# Side-chain replacements in a minibinder against RelE

The surface that the binder covers on the addiction module toxin RelE, from Bacteroidota, is formed by two helices and a strand. It mixes aromatic and aliphatic side chains with glutamates and lysines. The binder has 76 residues and meets this surface with two helices and the loop between them.

Target sequence: MAYKLEIRGEAEEEIFEAYKWYEEQTPGLGERFIVELEAVFNKISRTPLHYKIARSVFRQASIKSFPFVVYFEINRDNIVVYSVFHTSRKPHKRF

Starting binder sequence: MSKEEFKRGFLSIYYDVAEIAEKMEGEPPSASFLIVFVRKVLKPGRFPKILKKYLEAKENGELEEFGREMVEWLRE

This is the structural model for those sequences.
């Protein structure tokens, strides 16, 4: 039984910007990023408790082969993705 | 097209289509909806055509029809 995974608007923008940036570097690289992101989302939705708590109720999952982390929480029957951020950037204040 | 115009156009379409998808399904769209949206809409050569159709539909009061067509196309 998988959780429903909801993405907040800030994370939506971060995903779009990451995709566009990778495509600008090398055609097809943004598609690879999206494939790996989708794989992580599927794993999070199936087994969210496998990912360690980074702060309070917030958990994090690394994206394979890309220097990005998915930051999320479990909220009842839902998972809320708050950020998809580059590991060299500072996290948002509330994370 | 500037990076900012591209971003504004993409997010405008995404939010409007996601709202219509929610009406059609009775629940907010999943993360997979965003993934498919990015993969299909941002393929080379597609976004300018989609943006043009979106702006025409918005101007003509046909946004709901546009959104339903987009949702059906995203399911293909």
């Amino acid at each position: 039984m998988a959780y429903k995974l909801e993405i907040r608007g800030e994370a939506e923008e971060e995903i779009f910007e990451a995709y566009k940036w990778y495509e600008e570097q090398t055609p097809g690289l943004g598609e690879r990023f999206i494939v790996e992101l989708e794989a992580v989302f599927n794993k999070i939705s199936r087994t969210p408790l496998h990912y360690k708590i980074a702060r309070s109720v917030f958990r994090q999952a690394s994206i394979k082969s890309f220097p990005f982390v998915v930051y999320f929480e479990i909220n009842r029957d839902n998972i809320v993705v708050y950020s998809v951020f580059h590991t060299s950037r500072k996290p948002h204040k509330r994370f | 097209m500037s990076k900012e115009e591209f971003k504004r156009g993409f997010l405008s379409i995404y939010y409007d289509v996601a709202e219509i998808a929610e009406k059609m399904e009775g629940e907010p769209p999943s993360a997979s909806f965003l993934i498919v949206f990015v993969r299909k809409v941002l393929k080379p050569g597609r976004f300018p055509k989609i943006l043009k159709k979106y702006l025409e539909a918005k101007e003509n009061g046909e946004l709901e029809e546009f959104g339903r067509e987009m949702v059906e196309w995203l399911r293909e």

Binder helix 1 lies along target E12, E13, F16, E17 and K20. Helix 2 runs from the target strand at L5 and I7, past target F41 and I34, toward target Y19 and E31.

All structures here are computed, as is every verdict on whether a change strengthens, weakens or maintains binding; nothing is measured. Each candidate makes replacements in the parent sequence, meaning the best binder so far.

## 1. F6E

F6E is predicted to bind far better. The phenylalanine in helix 1 rests against target F16 and K20. Glutamate still touches F16 and forms a salt bridge with K20, so charge pairing plausibly explains the gain. Binder P28 and S30 also pick up contacts with target K4. This candidate becomes the parent sequence.

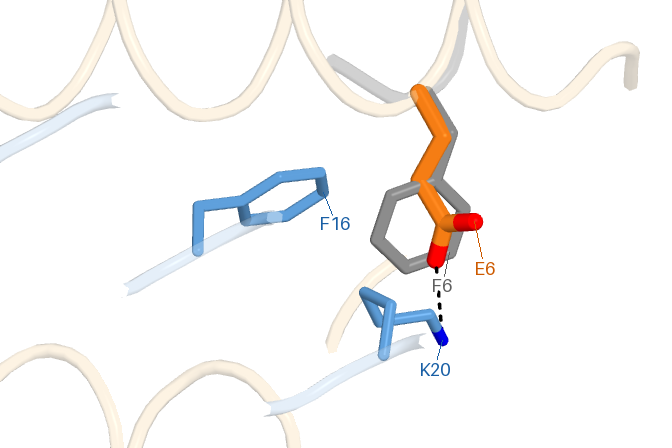
F6E beside target F16 and K20, with the old side chain gray, the new one orange and target residues blue. Only one of the repeated predictions is pictured each time, with dashes for its possible hydrogen bonds; the text follows the consensus of the predictions, so the two can differ.

## 2. F10W/I35V

By the model, F10W/I35V is less likely to bind, and it is set aside. Tryptophan in helix 1 extends beyond target F16 to E17 and K20. In helix 2, the shorter valine keeps target E38 but gives up I34, L37 and F41. That lost hydrophobic contact is a likely cost, though neither replacement is tested alone.

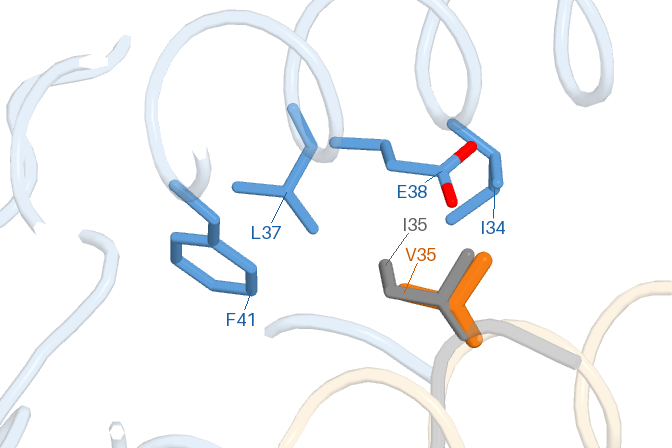
I35V with target I34, L37, E38 and F41.

## 3. A31S

A31S is predicted to be damaging. Alanine, early in helix 2, sits among target L5, I7 and F41 and makes a backbone-to-backbone hydrogen bond with L5. Serine loses that bond and the F41 contact, perhaps because a hydroxyl suits this close, nonpolar space poorly. Alanine stays.

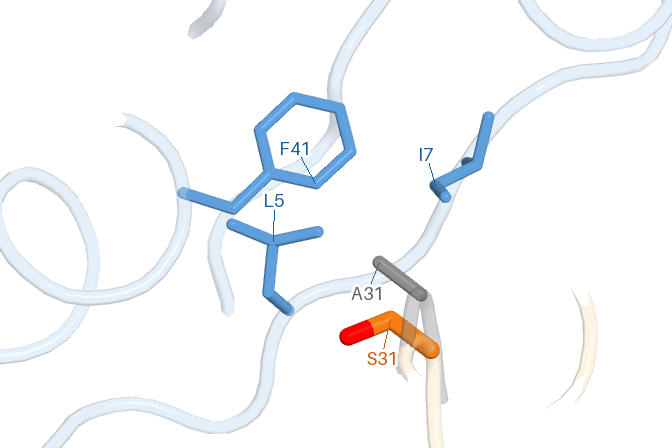
A31S among target L5, I7 and F41.

## 4. E6D/R39N

The model makes E6D/R39N far less likely to bind. In the parent sequence, binder E6 pairs with target K20, and binder R39 with target E31 and E38. Both replacements shorten the side chain, and one removes a charge. The candidate cannot be placed reliably on the target, so the loss of these bridges is only conjecture. Neither replacement is kept.

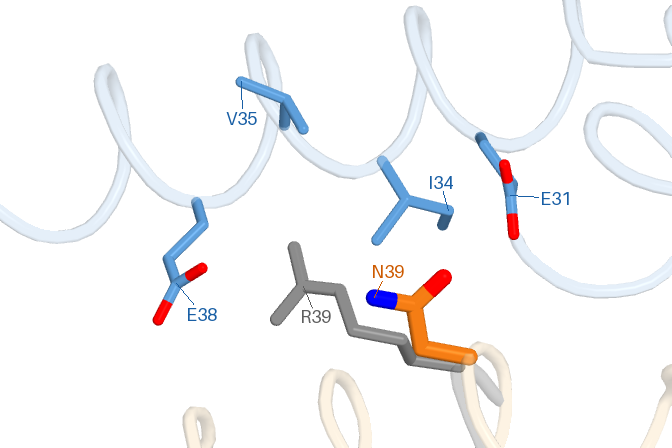
R39N with target E31, I34, V35 and E38.

## 5. L11R/L42Q

L11R/L42Q is predicted to bind much worse and is dropped. Arginine keeps the leucine's contact with target E13, adds a salt bridge to it and reaches F16, while binder K7 loses its own bridge to E13. At the end of helix 2, glutamine retains target Y19 but leaves F16. Competition for a charge and poorer aromatic cover could both contribute.

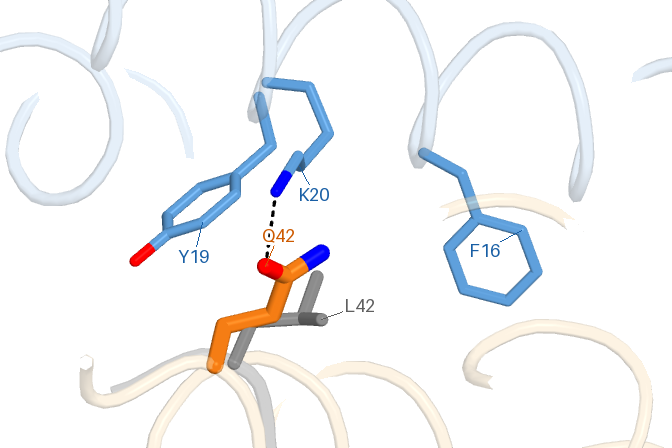
L42Q near target F16, Y19 and K20.

## 6. K3Y/K7E

K3Y/K7E is predicted to be severely damaging. Tyrosine trades a salt bridge with target E24 for contacts with F16, E17 and K20. Binder K7 bridges target E13 and E17, whereas glutamate puts a negative charge beside both. Repulsion is the likelier cause, although the pair does not isolate it. The parent sequence stands.

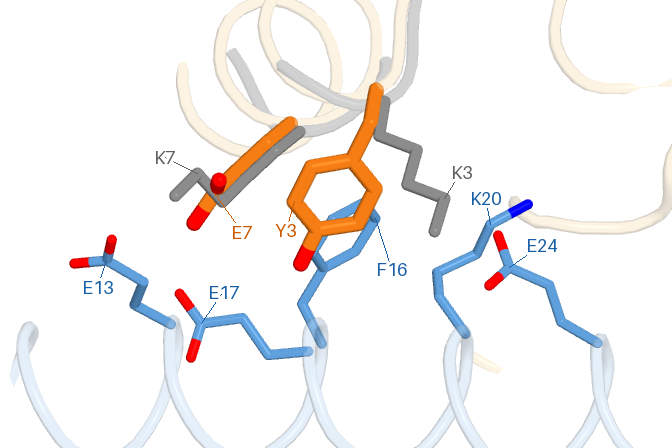
K3Y/K7E facing target E13, F16, E17, K20 and E24.

## 7. F10I/L42A

Predicted binding is worse for F10I/L42A, which is not retained. Isoleucine still meets target F16, but alanine reaches only Y19, where leucine touches both rings. Binder Y15 also loses its hydrogen bond to target E12. Other binder residues both gain and lose contact with target F16; the two smaller side chains may cover it less well overall.

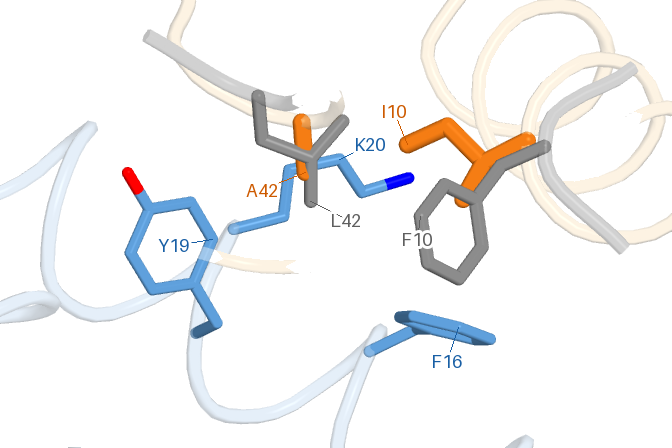
F10I/L42A around target F16, Y19 and K20.

## 8. K7F/S12E

K7F/S12E is far less likely to bind, by the model. Phenylalanine stays against target F16 and E17 but cannot make the lysine's salt bridges to E13 and E17. Binder position 12 has no consistent target partner before or after. The result again suggests that position 7 needs a positive charge, and both replacements are discarded.

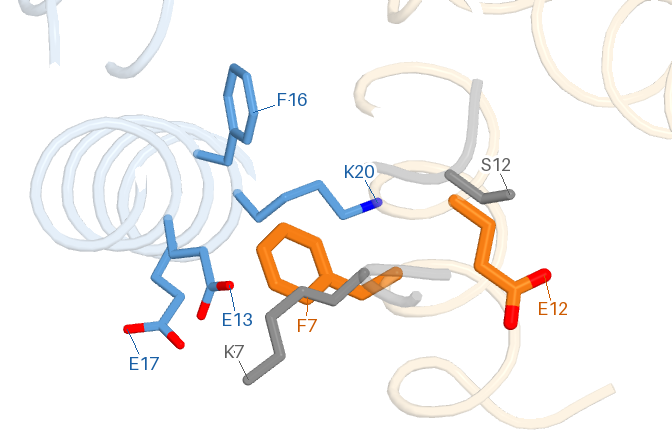
K7F/S12E with target E13, F16, E17 and K20.

## 9. R39N

On its own, R39N is predicted to bind worse and is not kept. Arginine in helix 2 bridges target E31 and E38, while asparagine only grazes I34. A new bridge from binder K43 to target E31 apparently fails to compensate. The penalty is smaller than in candidate 4, which suggests that E6D adds harm there.

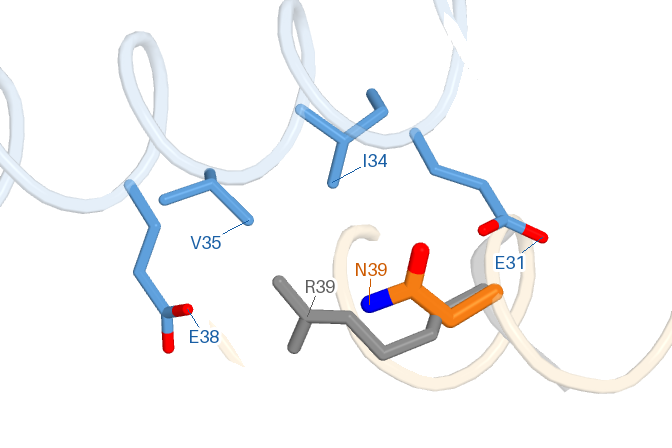
R39N alone, beside target E31, I34, V35 and E38.

## 10. A31I

A31I is predicted to bind far worse. Isoleucine touches target L5, I7 and F41 and even reaches V81, but the backbone hydrogen bond to L5 disappears. Binder P28 and S30 also lose hold of target K4. The branched side chain probably props the binder away from the strand, so alanine remains.

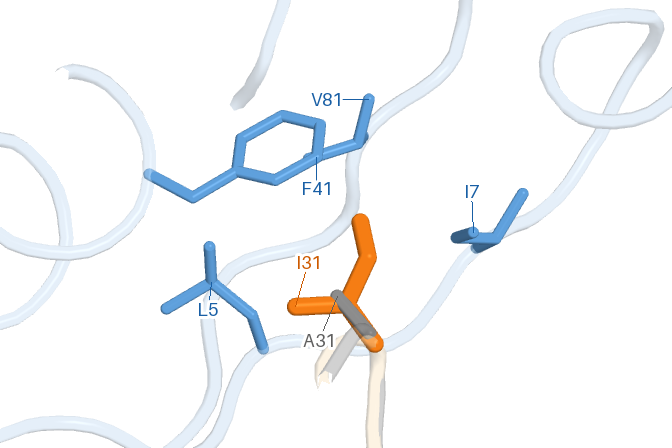
A31I among target L5, I7, F41 and V81.

## 11. L11R

By the model, L11R alone makes binding much less likely. Leucine lies against target E13; arginine forms a salt bridge with it instead. Meanwhile binder E6, K7 and Y15 lose close packing with target F16, E13 and E12 respectively, suggesting a disturbed fit along helix 1. Leucine stays. This replacement could account for candidate 5, leaving the effect of L42Q unresolved.

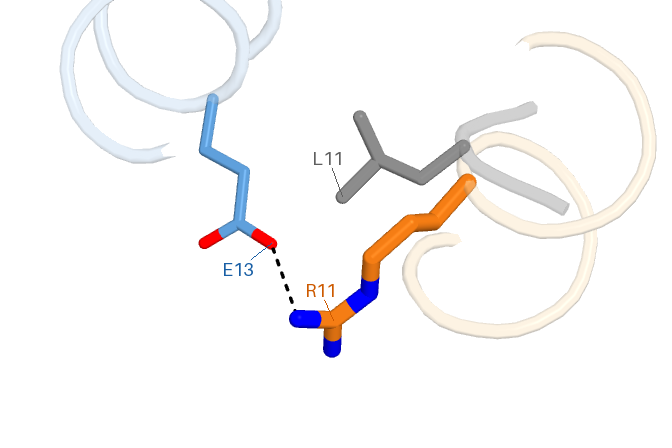
L11R next to target E13.

## 12. A31M

A31M is predicted to be strongly damaging and is rejected. Methionine keeps target L5 and F41 and exchanges I7 for N42, but the backbone hydrogen bonds to target L5 and, from binder P28, to target K4 are gone. Serine, isoleucine and methionine all lose the L5 bond, which points to a size limit here.

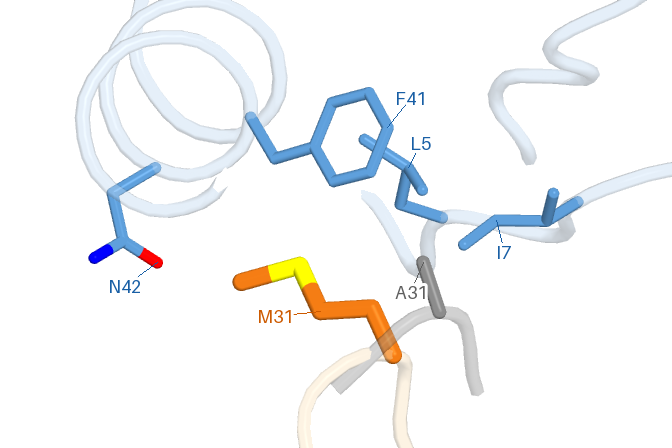
A31M with target L5, I7, F41 and N42.

## 13. K3F

K3F is predicted to be advantageous. Near the start of helix 1, lysine forms a salt bridge with target E24. Phenylalanine instead lies against target F16, E17 and K20. Covering an aromatic ring and the carbon stems of charged residues may be worth more than a peripheral ion pair. K3F joins the parent sequence.

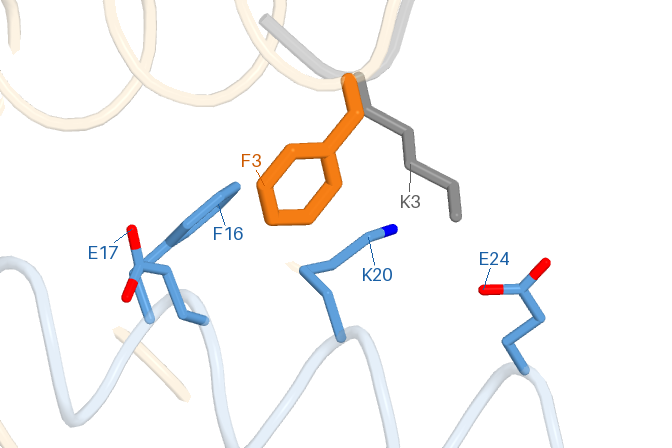
K3F near target F16, E17, K20 and E24.

## 14. F3Y/L42I

F3Y/L42I is predicted to bind worse. Tyrosine keeps target F16 and K20 but loses E17. Isoleucine retains target F16 and Y19 and adds K20, against which binder E6 no longer packs. These modest shifts do not clearly explain the result or single out either replacement. The parent sequence is unchanged.

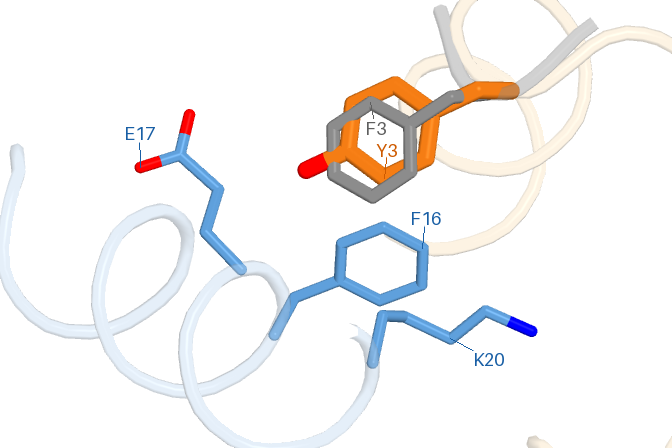
F3Y against target F16, E17 and K20.

## 15. L34F/I35L

L34F/I35L is more likely to bind, by the model. Both helix 2 positions keep their partners: target I7 and E12 for position 34, and target I34, L37, E38 and F41 for position 35. Each now also reaches target I15. Fuller hydrophobic packing seems to outweigh some contact lost by binder K7. The replacements share the credit and are carried forward together.

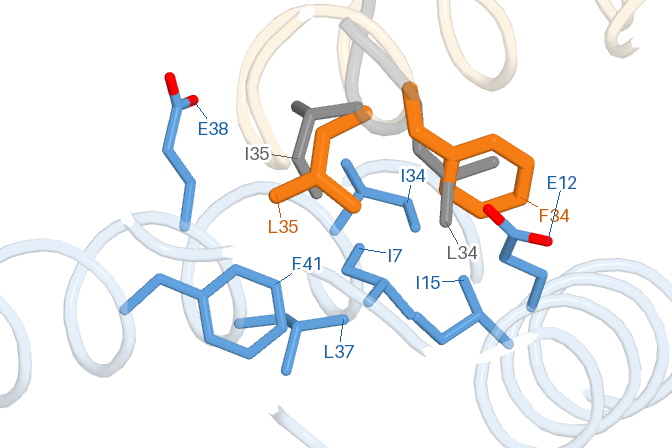
L34F/I35L with target I7, E12, I15, I34, L37, E38 and F41.

## 16. Y15N/R39F

Y15N/R39F is predicted to bind better and becomes the parent sequence. Asparagine gives up the tyrosine's hydrogen bond and only brushes target E12, which binder Y14 now contacts. Phenylalanine loses the arginine's salt bridge to target E31 but stays against E31 and I34. Taken with R39N, this suggests that bulk may matter more than charge at position 39, although neither replacement is isolated.

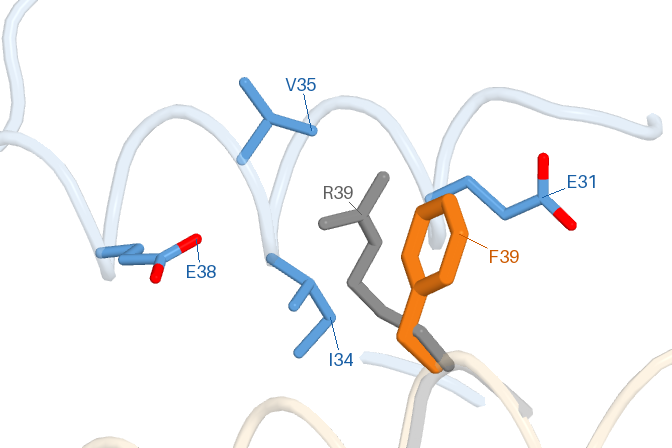
R39F beside target E31, I34, V35 and E38.

## 17. K43Y

The model rates K43Y as far less likely to bind. In the loop after helix 2, lysine forms a salt bridge with target E31, whereas tyrosine makes only glancing contact with target Y19. With binder R39 gone, this lysine may be the main counter-charge for E31. It stays in place.

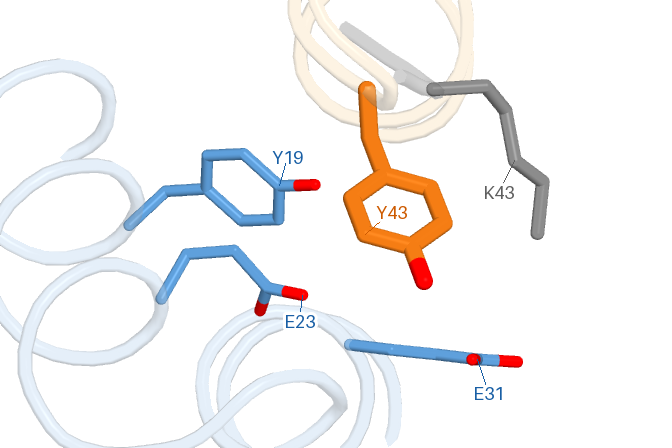
K43Y near target Y19, E23 and E31.

## 18. F34N/L35W

F34N/L35W is predicted to bind much worse and is not adopted. Asparagine hydrogen-bonds to the backbone of target I7 but leaves E12 and I15. Tryptophan abandons target I15, I34, L37 and E38 for L5, I7, N42 and S45, keeping only F41. The binder shifts, and its E27 and P28 lose their bonds to target K4. A polar residue paired with a very large one probably fits this hydrophobic patch badly.

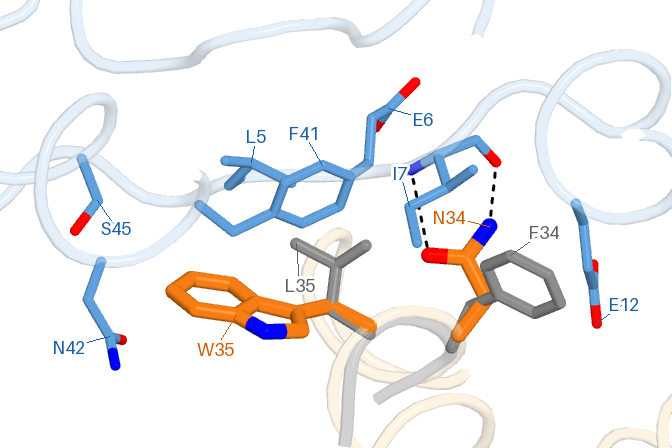
F34N/L35W, with the old binder laid onto the new pose, near target L5, I7, E12, F41, N42 and S45.

## The resulting design

The best design overall is candidate 16, which carries K3F/F6E/Y15N/L34F/I35L/R39F. It is predicted to bind far better than the start, and its interface is modelled with confidence.

Final binder sequence: MSFEEEKRGFLSIYNDVAEIAEKMEGEPPSASFFLVFVFKVLKPGRFPKILKKYLEAKENGELEEFGREMVEWLRE

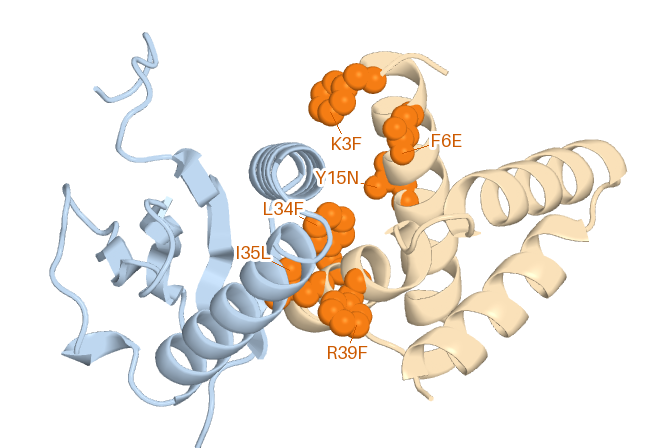
The whole final complex, with the target pale blue, the binder pale orange and side chains that differ from the start as orange spheres.

## What this target wants from a binder

Along helix 1, the predictions favor nonpolar cover for target F16, flanked by matched charges. That means phenylalanine at binder positions 3 and 10, glutamate at 6 for target K20, lysine at 7 for target E17, and leucine at 11.

Along helix 2, they favor alanine at binder position 31, small enough to allow the backbone hydrogen bond to target L5. Phenylalanine at 34 and leucine at 35 together reach target I15. A large side chain at 39 covers target E31 and I34, leucine at 42 spans target F16 and Y19, and lysine at 43 in the following loop pairs with target E31.

The predictions argue most directly against enlarging binder position 31, and against arginine at 11, asparagine at 39 and tyrosine at 43. Paired replacements also caution against removing the positive charge at 7, shortening 6, 35 or 42, and combining a polar 34 with a bulky 35. Extra contacts alone are a poor guide: the models favor those that fill hydrophobic space while preserving the bonds to the target strand.